Mutating an antibody Fv against a bacterial FeoA-like protein

The starting design was an antibody Fv that sat with its CDR-H3 loop along an exposed strand of the target, a bacterial ferrous iron transporter FeoA-like domain-containing protein. All structures were computed, and every statement about binding comes from a prediction of the interface, not a measurement.

Target: MMPLTMAKAGETVTVRKISGKDDVRQHLAELGFVVDSAVTVVSEIGGNLIVQVKDSRIALDKTMANRIMI

Starting design: VH: EVQLVQSGAEVKKPGASVKVSCKASGYGFIYQLFHWVRQAPGQGLEWIGGILHLVGLIKYRQKFQGRVTMTADTSTSTVYMELSSLRSEDTAVYYCARQDGTGGVVRLRAGFAVWGQGTLVTVSS VL: DVQVTQSPSSLSASVGDRVTITCRSSQSIKDSNGNNYLSWYLHKPGKAPQLLIYEASKRASGVPDRFSGSGSGTDFTLTISSLQPEDFATYYCMQNSLDSDTFGQGTKVEIK

The two are predicted to dock like this:
């Protein structure tokens, strides 16, 4: 199990776990980051990501991307 | 409290360029998605493009591709829009606007919650 | 590009009237989670636009209850339940696409 920051641009990965307190997990879940969701990494710079989760395009900084385990 | 303060009005001749600035106050400049929108006299609002420094996202409406350049200066918390090869139909009020973003997450398809005061650009011979 | 078309282009109304403005997109803007990426703005001469509604139906902070949004997929409505003197303005819908955002042509609400 590794954080989403380890995925490369163009990869589609599956969410295995969201780490953190209930409010962080709920915020990410509202955006579509739930267990078994597919996430496509659109671009990456220094651990910061643009991802596609279903139809949503989301920018994540490194801290938030590290909370999403794949 | 976030505010967007734009540079002052400009008068330009056809064929020139204009560079409009938008200074953001407050916290977390690199995590914010900025947009540029214009309104020509008697016309509706028109989206020009957007910039998010965090991930190097820059998008331009196809109509403006090749004439517009958006940049960010993190040391001054300022975004810029430069429009070249100006024509009389580019006369408009140019707005910067921003989506809300918090905690290292930006939803890239949100509404524009914060707006600058507008910059009038007049292109005349 | 997704295009959005407003109706009507203008209307005349009196204080207290119920006003309805529609916005139709050229293709569905509803995502697989059920979110509709459409927003509504109020714009008065000499002022910056003001966000009223986001995600089709959610009222932005500080926006009075008389403003409501509804609709899904391709057909959306802004309703002002009882028009106030400060509501005479031009209203715009906008679809929020990552690659291109698109405003409707606007609806001018004028005092009768």
């Amino acid at each position: 199990m590794m954080p989403l920051t380890m995925a490369k641009a163009g990869e589609t990965v599956t969410v295995r776990k969201i780490s953190g307190k209930d409010d962080v997990r709920q915020h990410l879940a509202e955006l579509g980051f739930v267990v078994d969701s597919a996430v496509t990494v659109v671009s990456e710079i220094g651990g910061n990501l643009i991802v596609q989760v279903k139809d949503s395009r989301i920018a994540l900084d490194k801290t938030m991307a590290n909370r999403i385990m794949i | 409290e976030v505010q967007l303060v734009q540079s002052g009005a400009e008068v330009k001749k056809p064929g020139a360029s204009v560079k409009v600035s938008c200074k953001a106050s407050g916290y977390g400049f690199i995590y914010q998605l900025f947009h540029w929108v214009r309104q020509a006299p008697g016309q509706g609002l028109e989206w020009i493009g957007g910039i998010l420094h965090l991930v190097g996202l820059i998008k331009y409406r196809q109509k403006f591709q090749g004439r517009v350049t958006m940049t960010a200066d993190t040391s001054t918390s300022t975004v810029y829009m430069e429009l070249s090869s100006l024509r009389s139909e580019d006369t408009a009020v140019y707005y910067c606007a921003r989506q809300d973003g918090t905690g290292g997450v930006v939803r890239l398809r949100a509404g524009f919650a914060v707006w600058g005061q507008g910059t009038l650009v007049t292109v005349s011979s | 590009d997704v295009q959005v078309t407003q109706s009507p282009s203008s209307l005349s109304a009196s204080v207290g009237d119920r006003v309805t403005i529609t916005c139709r997109s050229s293709q569905s803007i509803k995502d697989s989670n059920g979110n509709n990426y459409l927003s509504w703005y109020l714009h008065k001469p000499g002022k910056a636009p003001q966000l009223l509604i986001y995600e089709a139906s959610k009222r932005a902070s500080g926006v009075p209850d008389r403003f409501s949004g509804s609709g899904s997929g391709t057909d959306f409505t802004l309703t002002i339940s009882s028009l106030q003197p400060e509501d005479f303005a031009t209203y715009y819908c906008m679809q929020n696409s990552l690659d291109s955002d698109t405003f409707g042509q606007g609806t001018k609400v004028e005092i009768k």

Numbering is sequential along each chain. Heavy-chain G104, V106 and L108 made backbone hydrogen bonds to target D61, A59 and R57, much like an added β-strand. Between them, heavy-chain V105 met target L60 and M64, and heavy-chain R107 met target L31 and I58. CDR-H2 covered target N48 to I50, while the light chain lay beside target D55 and R57.

1. The first candidate carried heavy-chain V55M, replacing a CDR-H2 valine that rested on target N48, L49 and I50. It was expected to reduce affinity, and the starting design remained the running best. No reliable pose emerged, but methionine may have been too long to lie against that strand.

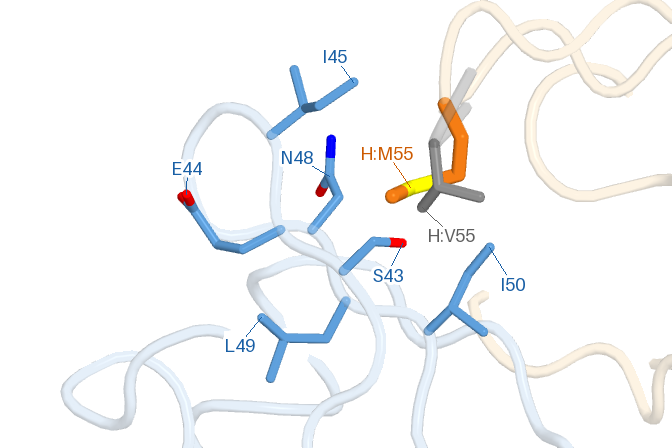
Heavy-chain V55M near target N48, L49 and I50, with the old side chain gray, the new one orange and target residues blue. Here and below, any dashes link polar atoms that lie close in one sampled model; the text follows the consensus of the predictions, so the two can differ.

2. Heavy-chain V106R and R109I came together in CDR-H3. The valine had paired with the backbone of target A59, and the arginine had grazed target D55 and R57. A large loss of affinity was predicted. The complex could not be placed with confidence. A long, charged residue within the paired strand was a plausible cause, though neither mutation was tested alone.

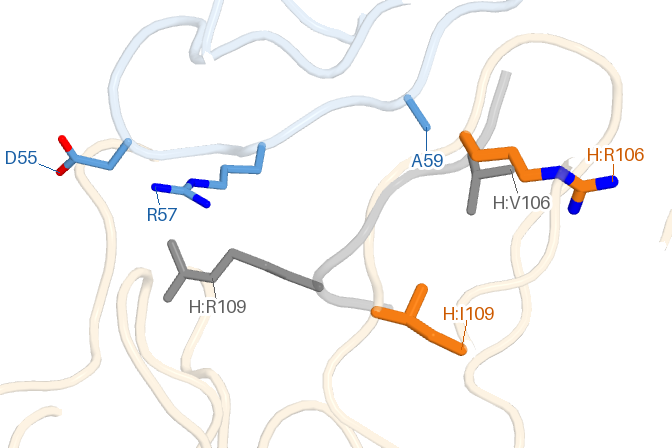
Heavy-chain V106R and R109I with target D55, R57 and A59.

3. Light-chain D31N and S32R changed CDR-L1 residues that engaged target D55, the first by packing and the second through a backbone hydrogen bond. The pair was expected to reduce affinity. The new contacts were uncertain, leaving it unexplained why a more positive loop fared worse beside an aspartate.

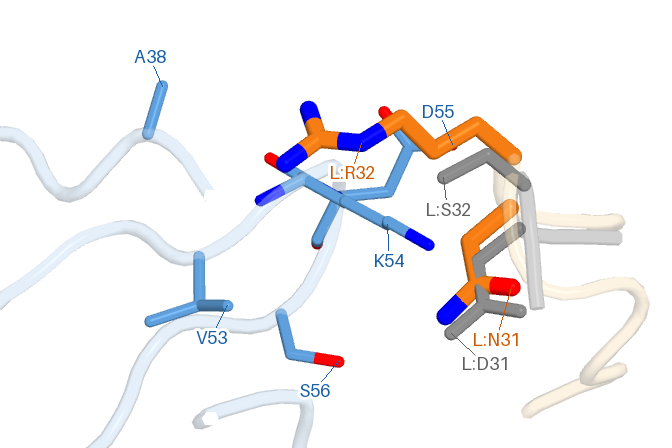
Light-chain D31N and S32R, laid onto the earlier pose, near target K54, D55 and S56.

4. Heavy-chain Y31E replaced a CDR-H1 tyrosine lying against target D61, while heavy-chain R109T shortened the arginine bordering target D55 and R57. Predicted affinity fell. There was no dependable pose, but a glutamate could have repelled target D61. The threonine's share was unknown.

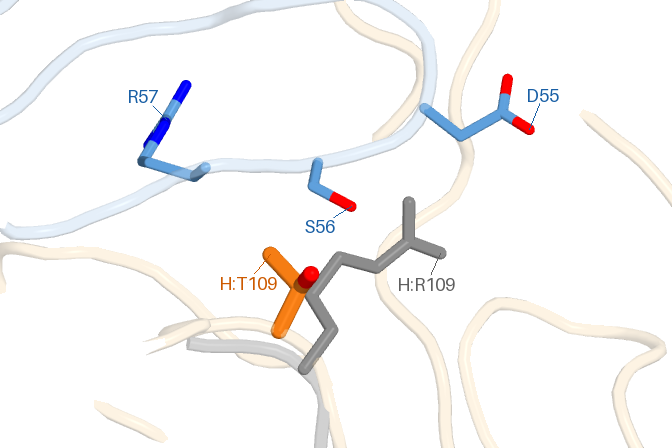
Heavy-chain R109T with target D55, S56 and R57.

5. Heavy-chain Y31R changed only the tyrosine beside target D61. This was expected to reduce affinity sharply. No trustworthy geometry was available to show a salt bridge. Since even a complementary charge fared badly, the tyrosine's flat ring or its hydroxyl probably mattered more than charge.

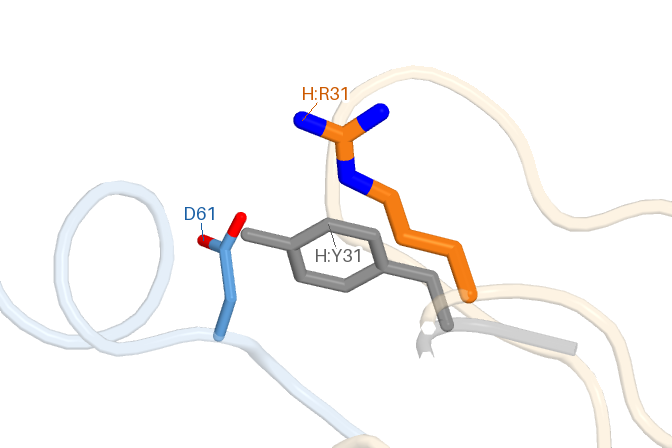
Heavy-chain Y31R beside target D61.

6. Heavy-chain L57W and V106I enlarged a CDR-H2 leucine touching target I50 and the valine paired with target A59. The candidate was predicted to bind more weakly than the running best. Its placement was unresolved. Both side chains stayed hydrophobic, so crowding at either site was a reasonable guess.

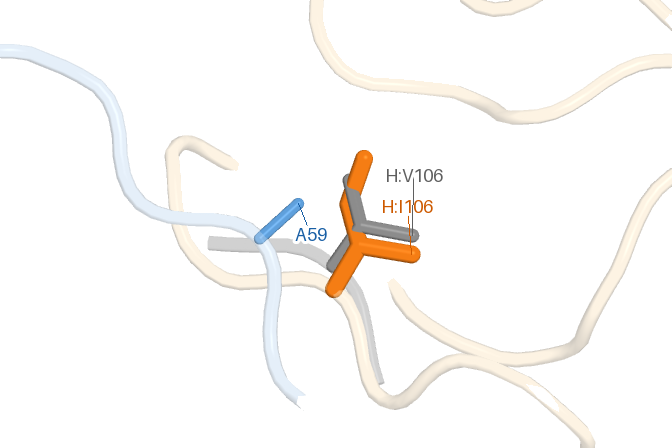
Heavy-chain V106I beside target A59.

7. Heavy-chain Y31N and light-chain Y37N replaced one tyrosine resting on target D61 and another just reaching target S56. Together they were expected to reduce affinity greatly. No convincing pose was found. Loss of aromatic surface would fit the other results at heavy-chain 31, although the light-chain mutation may also have contributed.

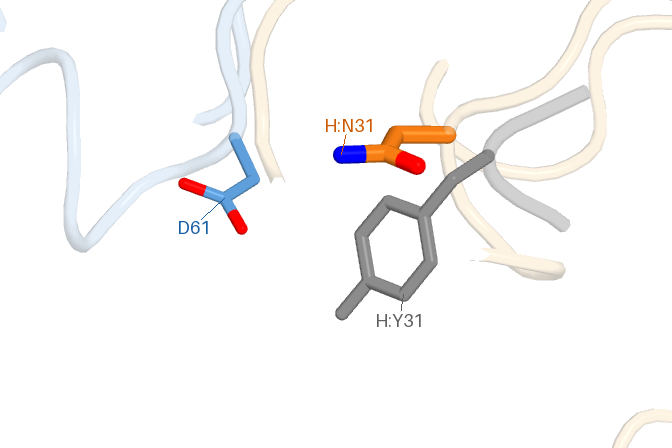
Heavy-chain Y31N beside target D61.

8. Heavy-chain G103P and R109N flanked the paired stretch of CDR-H3. The glycine had lightly touched target M64, and the arginine target D55 and R57. This candidate was expected to enhance affinity and became the running best, with both mutations carried forward. Contacts stayed slight: the proline brushed target M64, and the asparagine target D55, S56 and R57. Proline may have stiffened the loop in a useful shape, or removing the arginine may have eased repulsion from target R57. The two effects could not be separated.

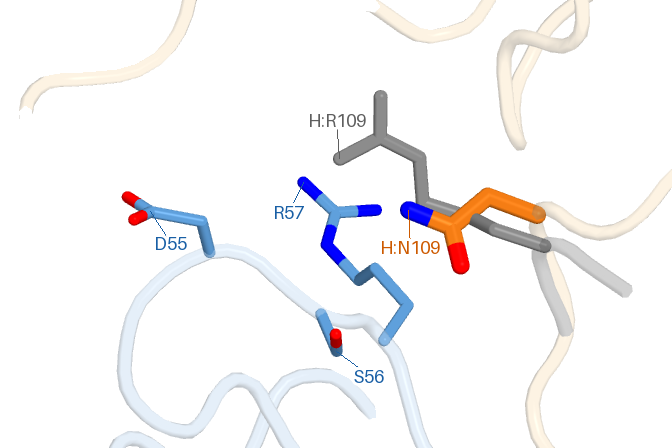
Heavy-chain R109N with target D55, S56 and R57.

9. Light-chain N33S shortened a CDR-L1 residue in marginal contact with target D55. It was expected to leave affinity about unchanged and was not kept. The serine skimmed target K54 instead, suggesting that this rim position accepted either small polar side chain.

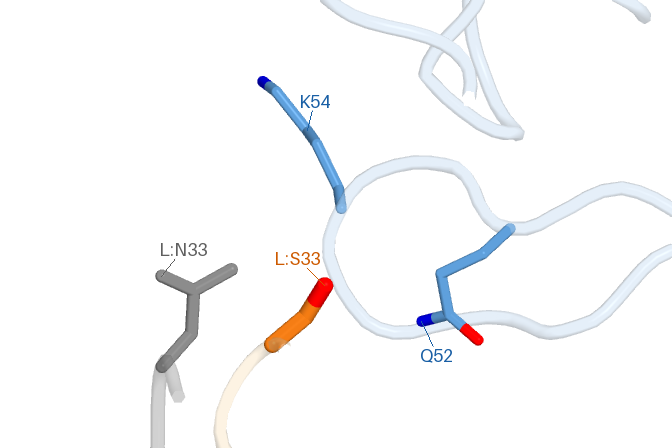
Light-chain N33S near target Q52 and K54, with the old binder laid onto the new pose.

10. Heavy-chain L52F put a ring where a CDR-H2 leucine had only just reached target A59. The prediction was for reduced affinity. The phenylalanine did settle against target A59, but heavy-chain L54 lost its contact with target D61. The added bulk may have improved local packing at a neighbor's expense.

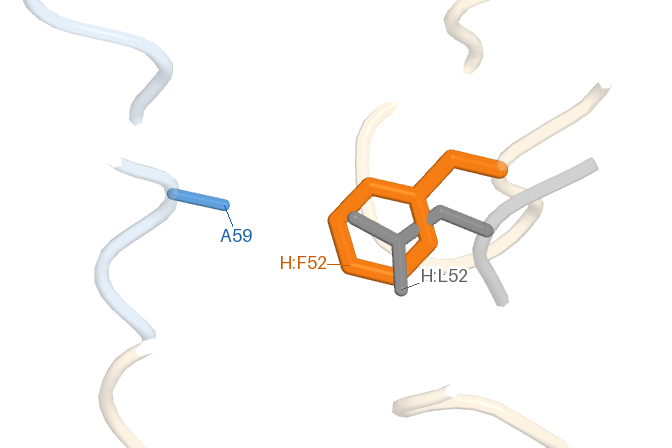
Heavy-chain L52F beside target A59.

11. Heavy-chain L108D replaced a leucine that lay across target I50, R57 and A59 and bonded to the backbone of target R57. Predicted affinity dropped steeply, and the pose became uncertain. Despite the nearby arginine, the site probably needed nonpolar cover, and burying a carboxylate against isoleucine and alanine is costly.

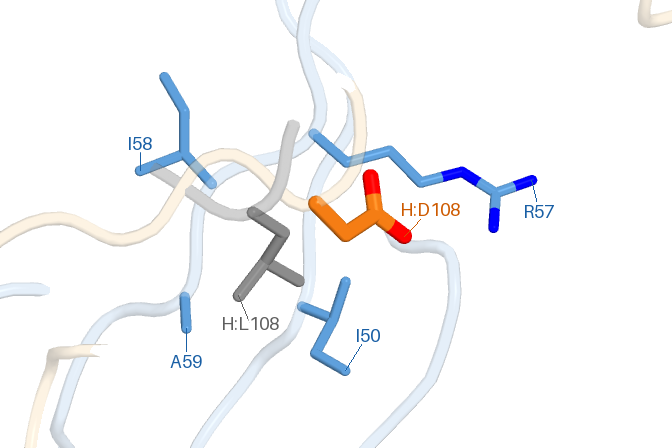
Heavy-chain L108D with target I50, R57, I58 and A59.

12. Heavy-chain G104A added a methyl group to the glycine bonded to the backbone of target D61, and light-chain L98Q replaced a CDR-L3 leucine leaning on target R57. The combination was expected to reduce affinity severely. Neither new residue held a consistent contact with the target. The loop may have needed glycine's small size or backbone freedom, or glutamine may have been too polar for the arginine's aliphatic stem.

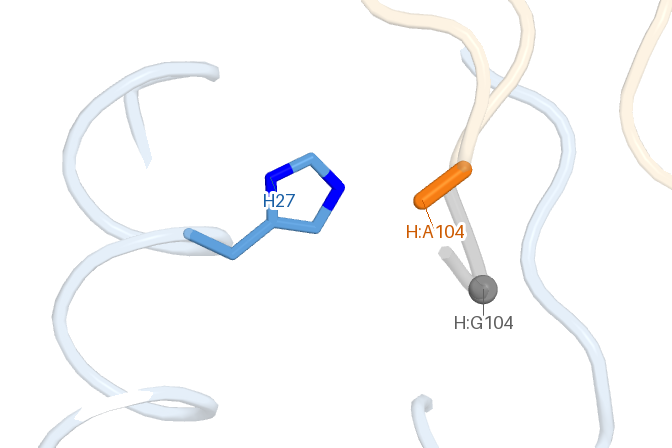
Heavy-chain G104A near target H27, with the old binder laid onto the new pose.

13. Heavy-chain L108V shortened the leucine spanning target I50, R57 and A59. Weaker binding was predicted. Valine kept the backbone bond and packing with target R57 but no longer covered target I50 or A59. Elsewhere, heavy-chain V105 gained contact with target H27, and heavy-chain R107 a hydrogen bond to target S56, apparently without compensating. Taken with the larger loss for aspartate, this suggested that both hydrophobicity and reach mattered.

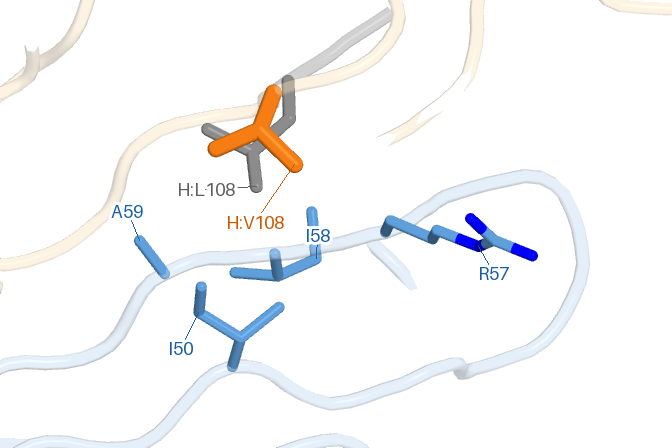
Heavy-chain L108V with target I50, R57, I58 and A59.

14. Heavy-chain R107V replaced an arginine that, in the running best, rested against target I58. The mutation was expected to enhance affinity and was carried into the new running best. Valine retained that contact and also met target L31. A compact, strand-favoring side chain probably suited this nonpolar patch between helix and strand better than a flexible, charged one.

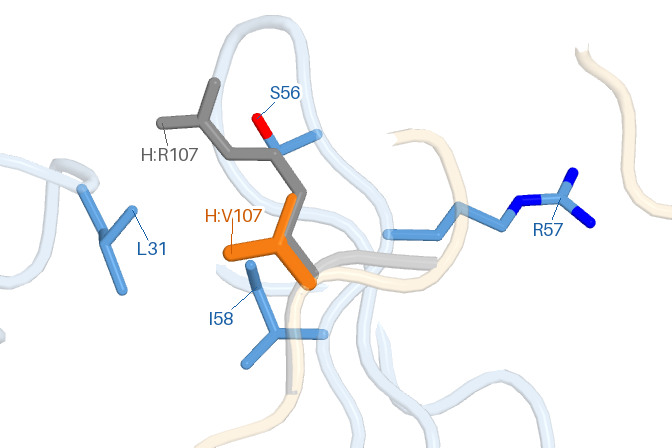
Heavy-chain R107V with target L31, S56, R57 and I58.

15. Heavy-chain V107R restored arginine in place of the valine touching target L31 and I58. With it came light-chain N35K, at an asparagine that lay against target D55 and bonded to its backbone. Affinity was expected to fall. The arginine kept only target I58, the lysine merely grazed target E30, and heavy-chain T102 lost its packing against target H27. The reversal alone could explain the result, though the lost light-chain bond may have added to it.

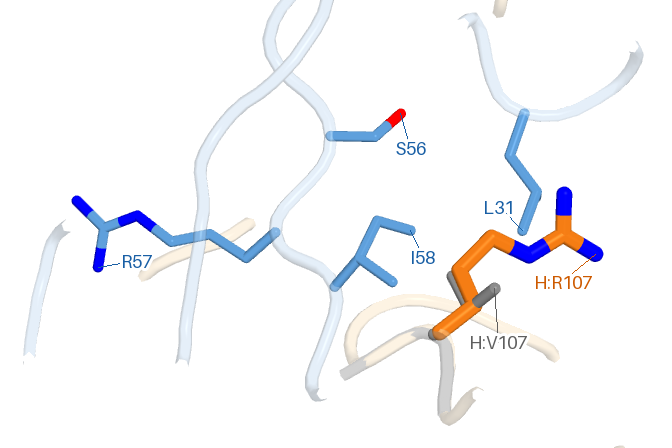
Heavy-chain V107R with target L31, S56, R57 and I58.

16. Heavy-chain T102S trimmed a threonine that both touched and hydrogen-bonded to target H27, while heavy-chain V107I extended the valine against target L31 and I58. These conservative mutations were expected to reduce affinity greatly. Serine made no lasting contact, and isoleucine kept target L31 but lost I58. Either site, or both, may have been sensitive to a single methyl group.

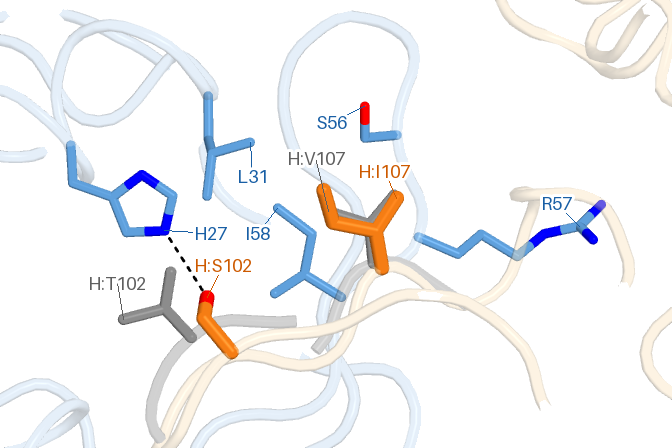
Heavy-chain V107I and T102S with target H27, L31 and I58.

17. Light-chain S97K changed a CDR-L3 serine that had no persistent contact with the target. It was expected to reduce affinity, and the running best stood. The lysine made no stable contact either, so the contacts did not explain the loss.

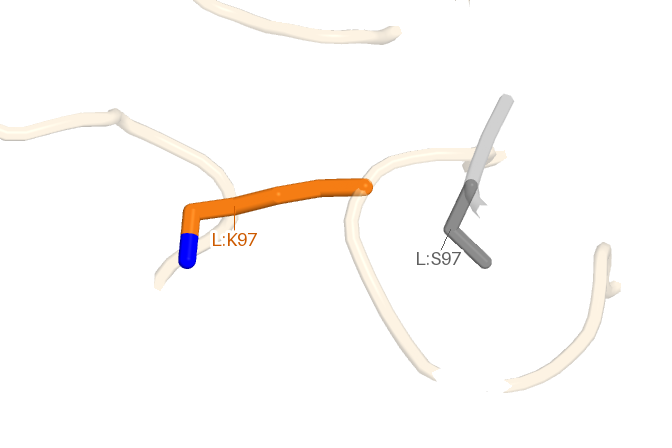
Light-chain S97K, with no target residue close enough to be drawn.

The overall best was candidate 14, which carried heavy-chain G103P, R107V and R109N. It was expected to bind far more strongly than the starting design, although its modelled interface was only moderately confident.

Final design: VH: EVQLVQSGAEVKKPGASVKVSCKASGYGFIYQLFHWVRQAPGQGLEWIGGILHLVGLIKYRQKFQGRVTMTADTSTSTVYMELSSLRSEDTAVYYCARQDGTPGVVVLNAGFAVWGQGTLVTVSS VL: DVQVTQSPSSLSASVGDRVTITCRSSQSIKDSNGNNYLSWYLHKPGKAPQLLIYEASKRASGVPDRFSGSGSGTDFTLTISSLQPEDFATYYCMQNSLDSDTFGQGTKVEIK

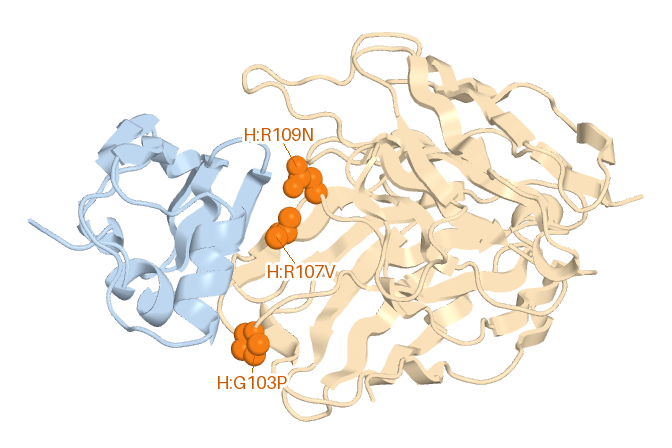
The final complex, with the target pale blue, the binder pale orange and the side chains of heavy-chain G103P, R107V and R109N as orange spheres.

For this target, the predictions favored a CDR-H3 paired with the exposed strand, through backbone bonds from heavy-chain G104, V106 and L108 to target D61, A59 and R57. Nonpolar side chains of well-matched size completed that core. The clearest evidence was for leucine at heavy-chain 108, reaching target I50 and A59, and for valine over arginine at heavy-chain 107, against target L31 and I58. Heavy-chain V105, never varied, covered target H27, L28, L60 and M64. Proline at heavy-chain 103 and asparagine at 109 were supported only as a pair.

Around the core, the predictions favored tyrosine at heavy-chain 31, packed against and hydrogen-bonded to target D61, and a compact valine at heavy-chain 55, by target N48 and I50. The final model also had hydrogen bonds from heavy-chain T102 to target H27 and from light-chain N35 and Y37 to the backbone of target D55, though none of these residues was mutated alone. The predictions argued against charged side chains on the nonpolar patches, extra bulk in CDR-H2, and giving up a well-packed residue merely to match a nearby charge.